Side-chain replacements in a minibinder for a Bbp16 family capsid cement protein

Target, Bbp16 family capsid cement protein: MAILDNELTFSNAQAVTATAVSTNVVDLGVDRDIGVGEPVYLAVQVGTAFAGLTSLTVTLQTSDDNNTFTDLFSSGAIALADLTAGAQPVRAVVPSKTGRYLRVKYTVEGDGTAGTVTASLLLGPSGYRAYPSGIPVPYFSAS

Starting binder: SELMMLIKQLKKQIAFTKRELKKAEKKGDSKKVRERIEMLRENLRSLEAVLREDERELMREMMA

In silico complex, binder last:
């Protein structure tokens, strides 16, 4: 039951007021598919509502050496109106072939004054961390 | 529905992957470029397979 491992977390309430990369780089280890028989999802959730920016673009990036990153996919521009507290603007399939390292790049258009994101990999369609079969576990309910 | 949202997102991911593949195919013939092309082609196949399965699931839900 170790699905609460922060090794799958890119951002934990990271403030994003200007273009930045995620505070954490997820290291998948050596050359392995991360979805053994089931899809793995990138999930991005807004904590504090965004303000000041025109749009946010979320890009999943990969690298073999943790130095040169290439894009796996991009959300496209997400309008400020969709970046309210608790919103989940990105839930996307992580492609089966990646490099060893993953990170998220947050591209800001405009001058942000507020906004946080929490971004992580979710295993399977529901993701245990966010929605464990729709039944809350004590750990998640202790907020 | 959540499945409809995932399908919409998958279509965007497929379009992005096709654009990146076209860009990579226009670059030189270096080892890094060949490796990126192979990755993008494999990922395109995988994303299209997930999309087909999700579209079948959506059809089943609509007909149930």

All structures and binding outcomes here are computer predictions, not measurements.

Problem. The starting binder is the reference until a variant improves on it. In its first helix, Glu2 forms a salt bridge with target Arg91, and Phe16 lies against the target strand from Asp71 to Ser74. What do Glu2Met and Phe16Leu do together?

Solution. Predicted binding is weaker, and the binder cannot be placed reliably. Losing the charge pair, the flat ring or both may be responsible.

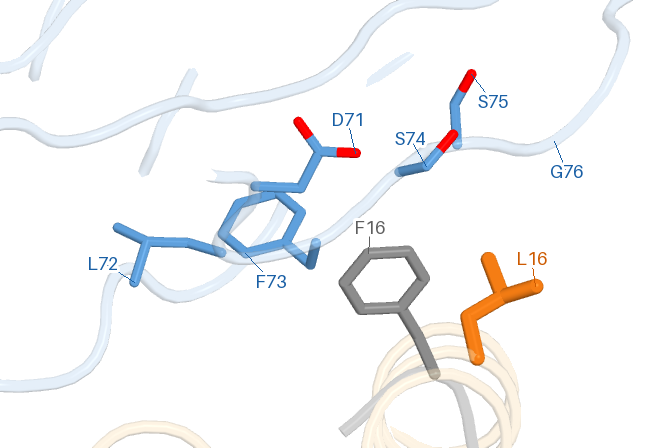
Phe16Leu beside target Asp71 to Gly76, with the old side chain gray, the new one orange and target residues blue. Each close-up shows one of several predicted models, with close polar atoms joined by dashes; the text counts only contacts that most of the models share.

Problem. Ser46, in the binder's second helix, only grazes target loop residue Ser96. How does Ser46Glu fare?

Solution. Computed binding stays about level, so the reference stands. Glu46 hydrogen-bonds to Ser96, including its backbone, but binder Asn43 loses hold of target Lys97. Gain and loss may cancel.

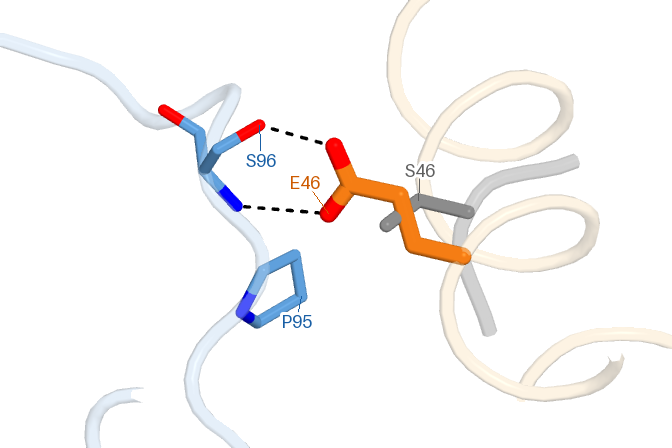
Ser46Glu near target Pro95 and Ser96.

Problem. Binder Gln13 touches target Phe73, Ala92 and Val93 and hydrogen-bonds to the Val93 backbone. What if Gln13Leu accompanies Phe16Met, which replaces the ring over target Asp71 to Ser74?

Solution. Computed binding goes down sharply, leaving no trustworthy pose. Leucine's side chain cannot hydrogen-bond and methionine lacks a broad face; either could matter.

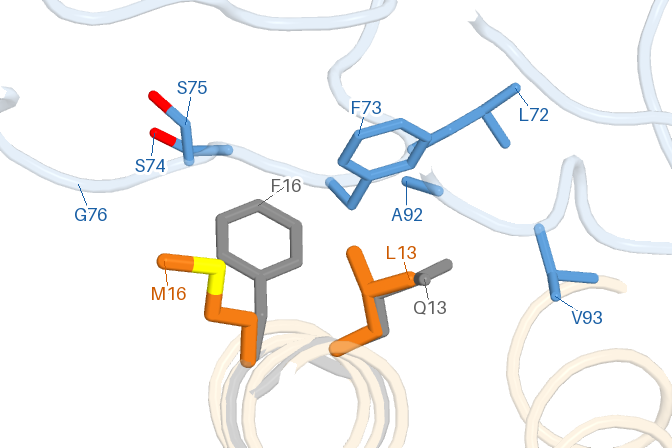
Gln13Leu and Phe16Met overlaid on the reference pose, near target Leu72 to Gly76, Ala92 and Val93.

Problem. Leu47, in the binder's second helix, rests against target Val93. What comes of Leu47Phe?

Solution. Predicted binding hardly changes, and the reference stays. The binder shifts, Phe47 meets target Pro95 instead, and binder Leu10 leaves Val93. The larger ring seems merely to trade one nonpolar contact for another.

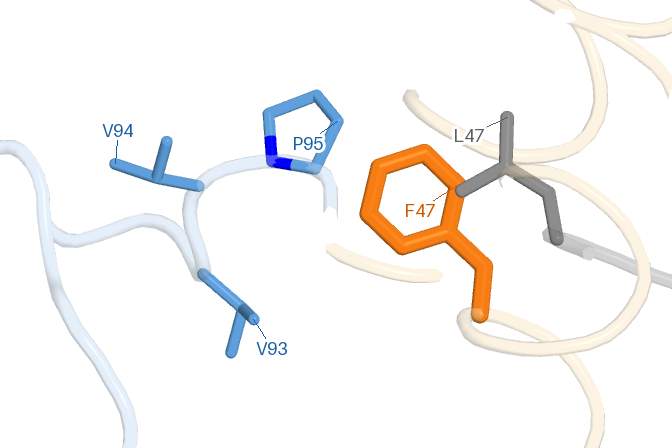
Leu47Phe beside target Val93, Val94 and Pro95.

Problem. Glu2Asp shortens the binder's acid that pairs with target Arg91. Does the length matter?

Solution. Computed binding is much the same, and Glu2 is retained. Asp2 only brushes target Arg91 and Tyr128, suggesting that this salt bridge contributes little.

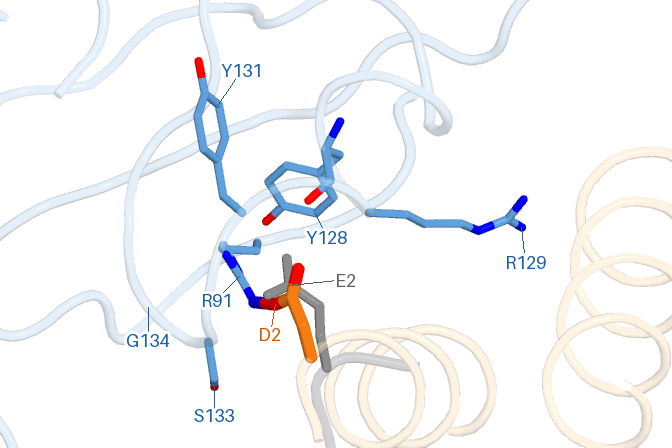
Glu2Asp near target Arg91, Tyr128 and Arg129.

Problem. In the binder's second helix, Asn43 touches target Pro95 and Lys97 and hydrogen-bonds to the Lys97 backbone. What is the effect of Asn43Gln?

Solution. Computed binding goes down, and no dependable pose emerges. The amide is preserved, but an extra methylene may carry it past its partner or crowd the loop.

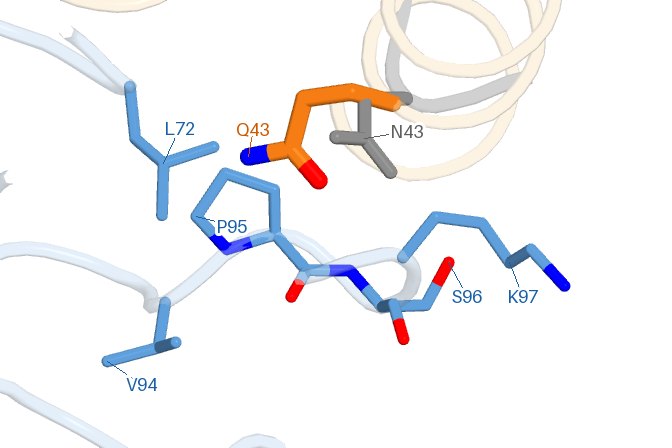
Asn43Gln overlaid on the reference pose, beside target Leu72 and Val94 to Lys97.

Problem. Binder Met39 contacts target Leu72 and Lys97, one turn from Asn43 and its bond to the Lys97 backbone. How do Met39Ala and Asn43Met fare?

Solution. This variant has much weaker predicted binding and no reliable placement. Alanine probably leaves a gap, while methionine, like glutamine, may be too long at 43; their effects cannot be separated.

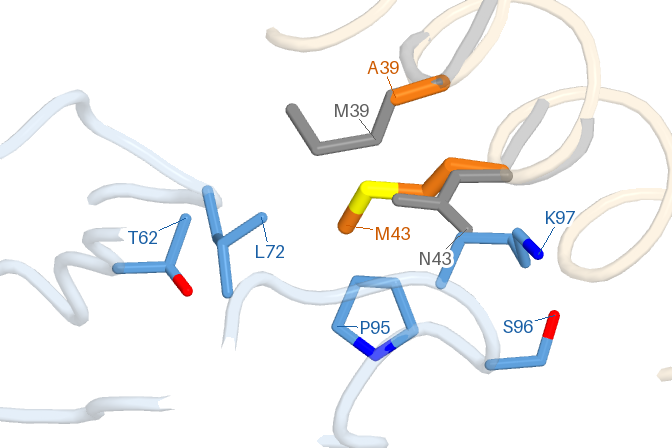
Met39Ala and Asn43Met overlaid on the reference pose, near target Thr62, Leu72 and Pro95 to Lys97.

Problem. Binder Phe16 covers target Asp71 to Ser74, while Val50, in the second helix, scarcely reaches target Val93. What follows from Phe16Trp with Val50His?

Solution. Computed binding goes up, and this variant becomes the reference. Trp16 covers the same four residues, and His50 settles against target Pro39 and Val93. Both larger rings plausibly bury more surface, though neither can be credited alone.

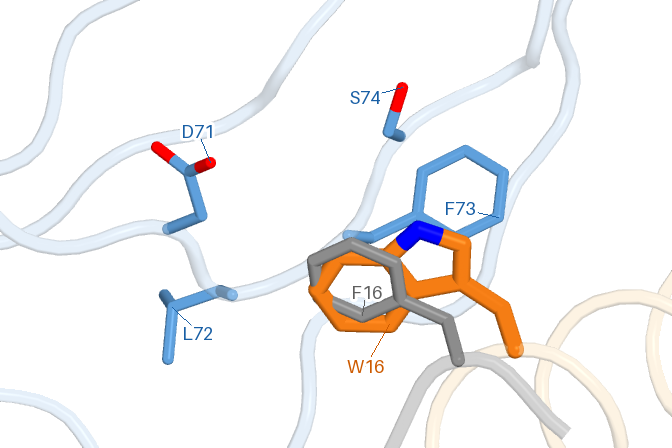
Phe16Trp against target Asp71 to Ser74.

Problem. Binder Gln13 and Asn43 still hydrogen-bond to the target backbone, at Val93 and Lys97 respectively. What happens with Gln13Phe and Asn43Ser?

Solution. Predicted binding is far weaker, with the binder's position uncertain. Phenylalanine cannot make glutamine's bond and may be too bulky, while serine may fall short of the loop.

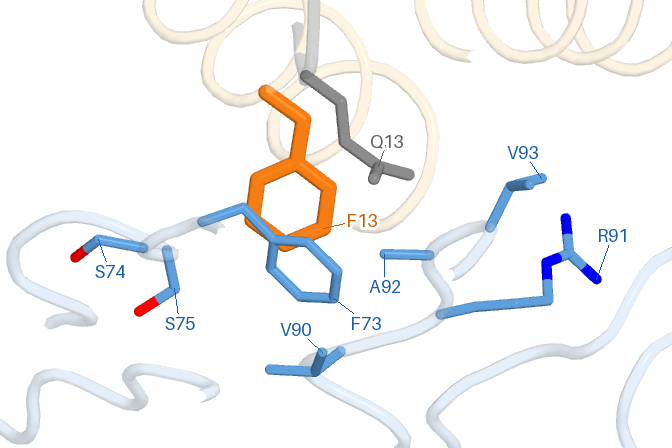
Gln13Phe near target Phe73 to Ser75 and Val90 to Val93.

Problem. In this reference, binder Ser46 hydrogen-bonds to target Ser96, and Leu47 leans on target Val93. How does the pair Ser46Tyr and Leu47Gln compare?

Solution. Computed binding goes down. Tyr46 lies along target Val93 to Pro95, Gln47 just skims target Phe73, and the binder moves. Its Gln9 gains a bond to the target Arg91 backbone, but its Leu6, Leu10 and Asn43 lose links to Tyr41, Val93 and Lys97. Tyrosine's bulk or glutamine's polarity may unsettle the nonpolar patch.

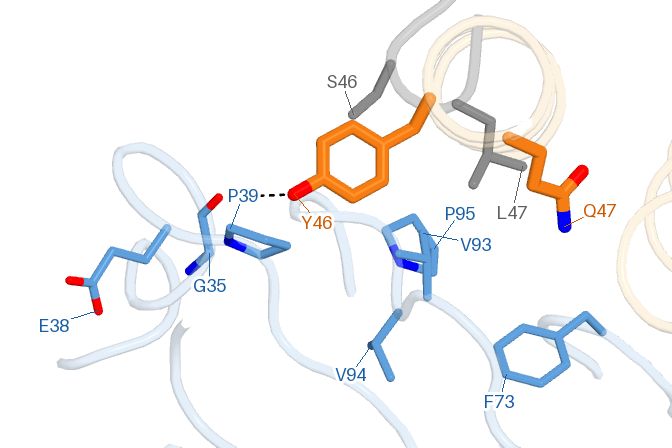
Ser46Tyr and Leu47Gln near target Pro39, Phe73 and Val93 to Pro95.

Problem. In the binder's first helix, Gln9 touches target Arg91, while Gln13 touches target Ala92 and bonds to the Val93 backbone. What do Gln9Thr and Gln13Leu bring?

Solution. The pair makes predicted binding weaker. Thr9 meets target Ala92 and Leu13 meets Phe73, Val93 and Pro95, but the pose slides, taking binder Leu10 and Leu47 off Val93. The lost hydrogen bond may have held the helix in register, though Thr9 could share the blame.

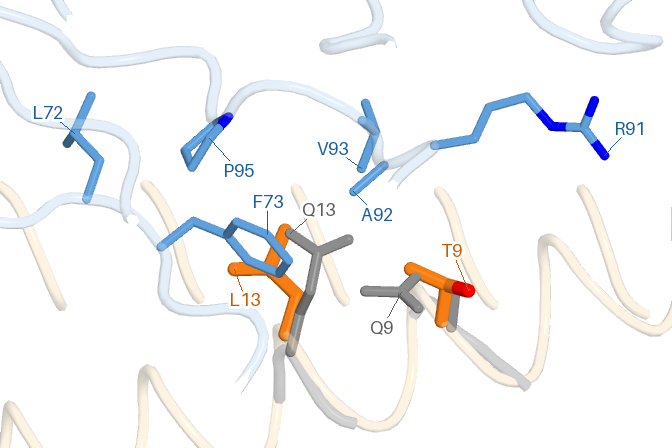
Gln9Thr and Gln13Leu near target Phe73, Arg91 to Val93 and Pro95.

Problem. Binder Trp16 spans target Asp71, Leu72, Phe73 and Ser74. What does Trp16Lys do on its own?

Solution. Computed binding goes down steeply, and no credible pose remains. Lysine could in principle pair with Asp71, but a thin, charged chain apparently cannot replace a broad ring on this strand.

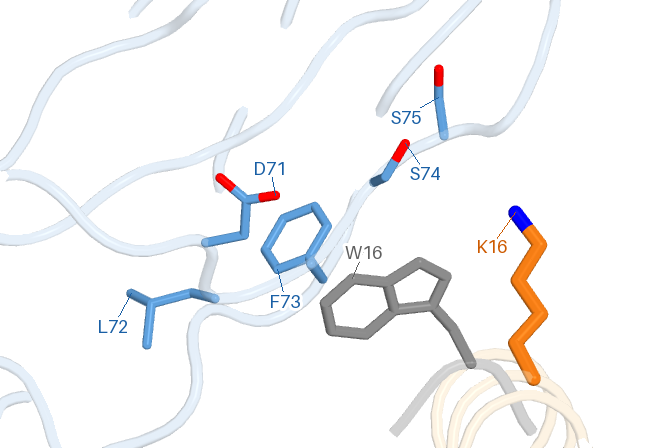
Trp16Lys beside target Asp71 to Ser75.

Problem. Binder Glu2 pairs with target Arg91, and Asn43 contacts target Pro95 and Lys97. What results from Glu2Arg with Asn43Ala?

Solution. Predicted binding comes out weaker. Arg2 puts positive charge beside Arg91, and Ala43 keeps only Pro95. Binder Leu6 also leaves target Tyr41, and Ser46 loses its bond to target Ser96. Repulsion, reduced loop contact or both could explain this.

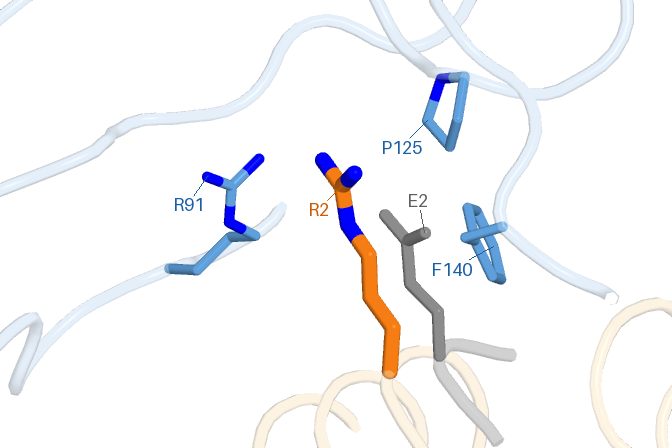
Glu2Arg near target Arg91, Pro125 and Phe140.

Problem. Leu6, in the binder's first helix, lies against target Tyr41 and Pro125, and Ser46 bonds to target Ser96. What happens under Leu6Glu and Ser46Glu?

Solution. Predicted binding is stronger, and both replacements enter the reference. Glu6 hydrogen-bonds to Tyr41 and takes over the Arg91 salt bridge from binder Glu2. Glu46 bonds to Ser96 and its backbone, while binder Asn43 again lets go of target Lys97. Ser46Glu alone was neutral earlier, which points toward Glu6, although the background differs.

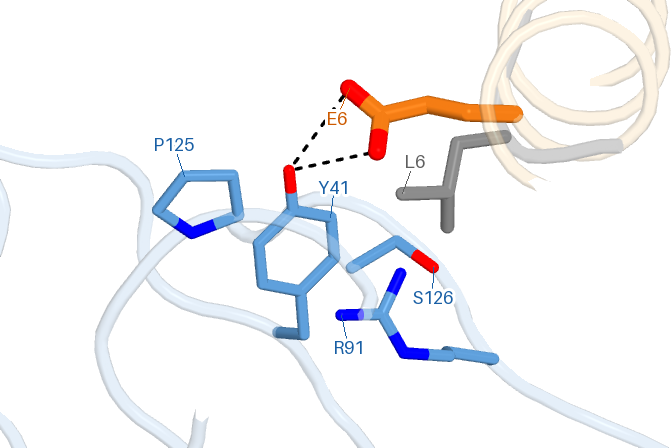
Leu6Glu among target Tyr41, Arg91, Pro125 and Ser126.

Problem. Binder Glu6 now engages target Tyr41 and Arg91, and Arg36, in the second helix, hydrogen-bonds to the target Asp71 backbone. How do Glu6Asn and Arg36Ser perform?

Solution. Computed binding goes down a long way. Asn6 hardly reaches Arg91 and Ser36 has no lasting partner, although binder Gln13 gains target Phe73. Both new side chains are shorter and uncharged, and probably release anchors at opposite ends of the interface.

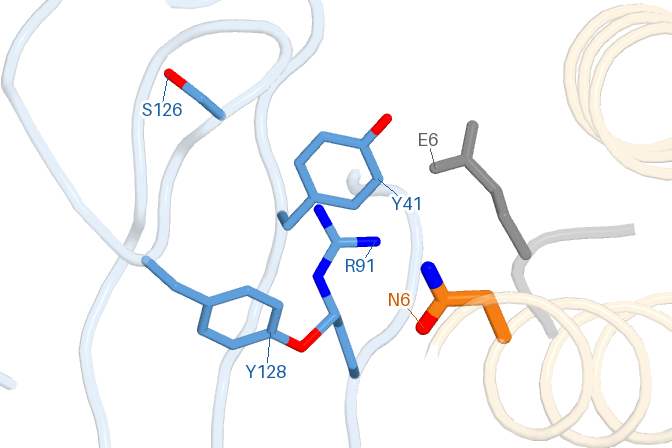
Glu6Asn near target Tyr41, Arg91, Ser126 and Tyr128.

Problem. Binder Glu2 now hydrogen-bonds to target Ser126, while Arg36 holds the target Asp71 backbone. What about Glu2Ser with Arg36Lys?

Solution. Weaker binding is predicted. The pose changes, and neither new residue keeps a stable target contact. Positive charge alone seems unable to preserve the bond at 36, which may need arginine's reach and guanidinium group, but Glu2Ser may also contribute.

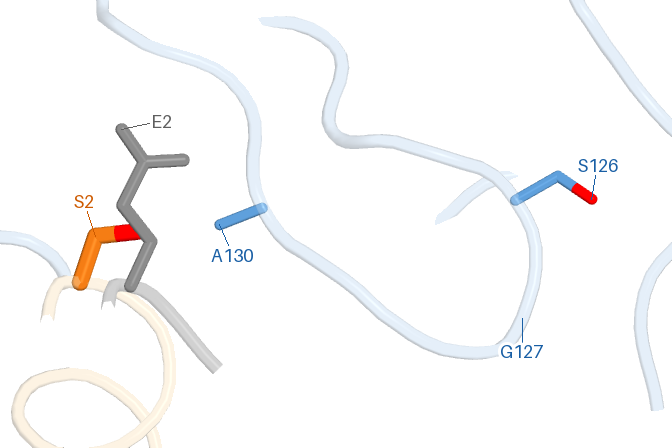
Glu2Ser near target Ser126, Gly127 and Ala130.

Problem. In the current reference, binder Asn43 touches only target Pro95. What does Asn43Ile do?

Solution. Computed binding goes up, and the replacement is kept. Ile43 also touches only Pro95, so the contacts alone do not explain the gain. With the Lys97 bond already gone, a compact nonpolar side chain may suit the proline ring better than an amide. The other replacements at 43 were made while that bond still existed.

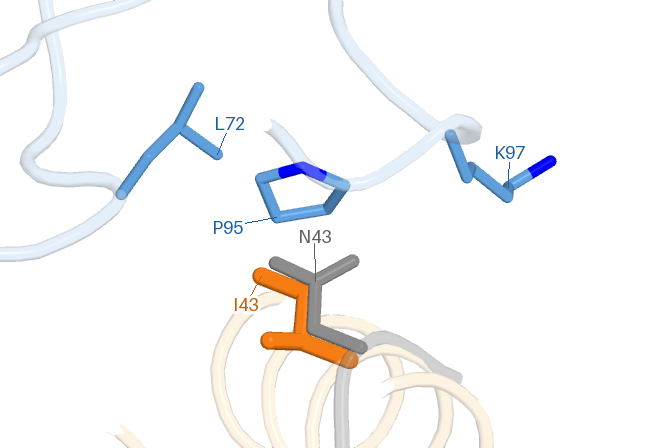
Asn43Ile near target Leu72, Pro95 and Lys97.

This last variant is the best overall, carrying Leu6Glu, Phe16Trp, Asn43Ile, Ser46Glu and Val50His. Its interface is modelled confidently, and its predicted binding is far stronger than the starting binder's.

Final binder: SELMMEIKQLKKQIAWTKRELKKAEKKGDSKKVRERIEMLREILRELEAHLREDERELMREMMA

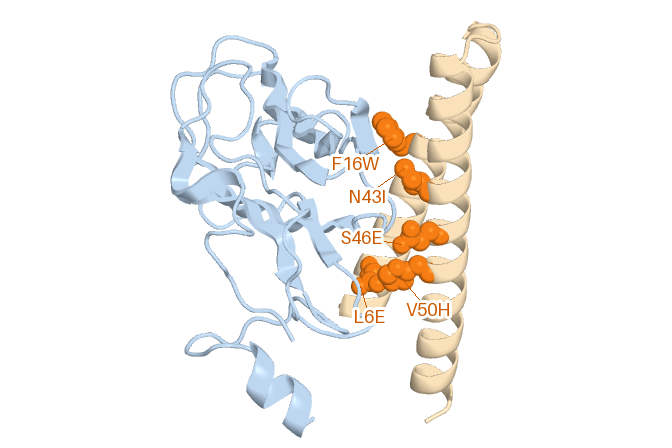
The final complex, with the target pale blue, the binder pale orange and side chains that differ from the start as orange spheres.

Against this target, the predictions favor a broad aromatic ring at binder position 16, over target Asp71 to Ser74, and nonpolar contact with target Val93 and Pro95, supplied by binder Leu10, Ile43 and Leu47, with His50 extending to target Pro39. They also favor polar side chains that reach the target backbone: Gln13 to Val93, Arg36 to Asp71 and Glu46 to Ser96. Glutamate suits binder position 6, where it bonds to target Tyr41. The acid at position 2 seems less exacting and ends up paired with target Arg129.

The predictions disfavor lysine at 16 and glutamine at 43. Less certainly, since these replacements came in pairs, they advise against nonpolar residues at 13, losing the ring at 16 or the arginine at 36, tyrosine at 46 with glutamine at 47, and positive charge beside target Arg91.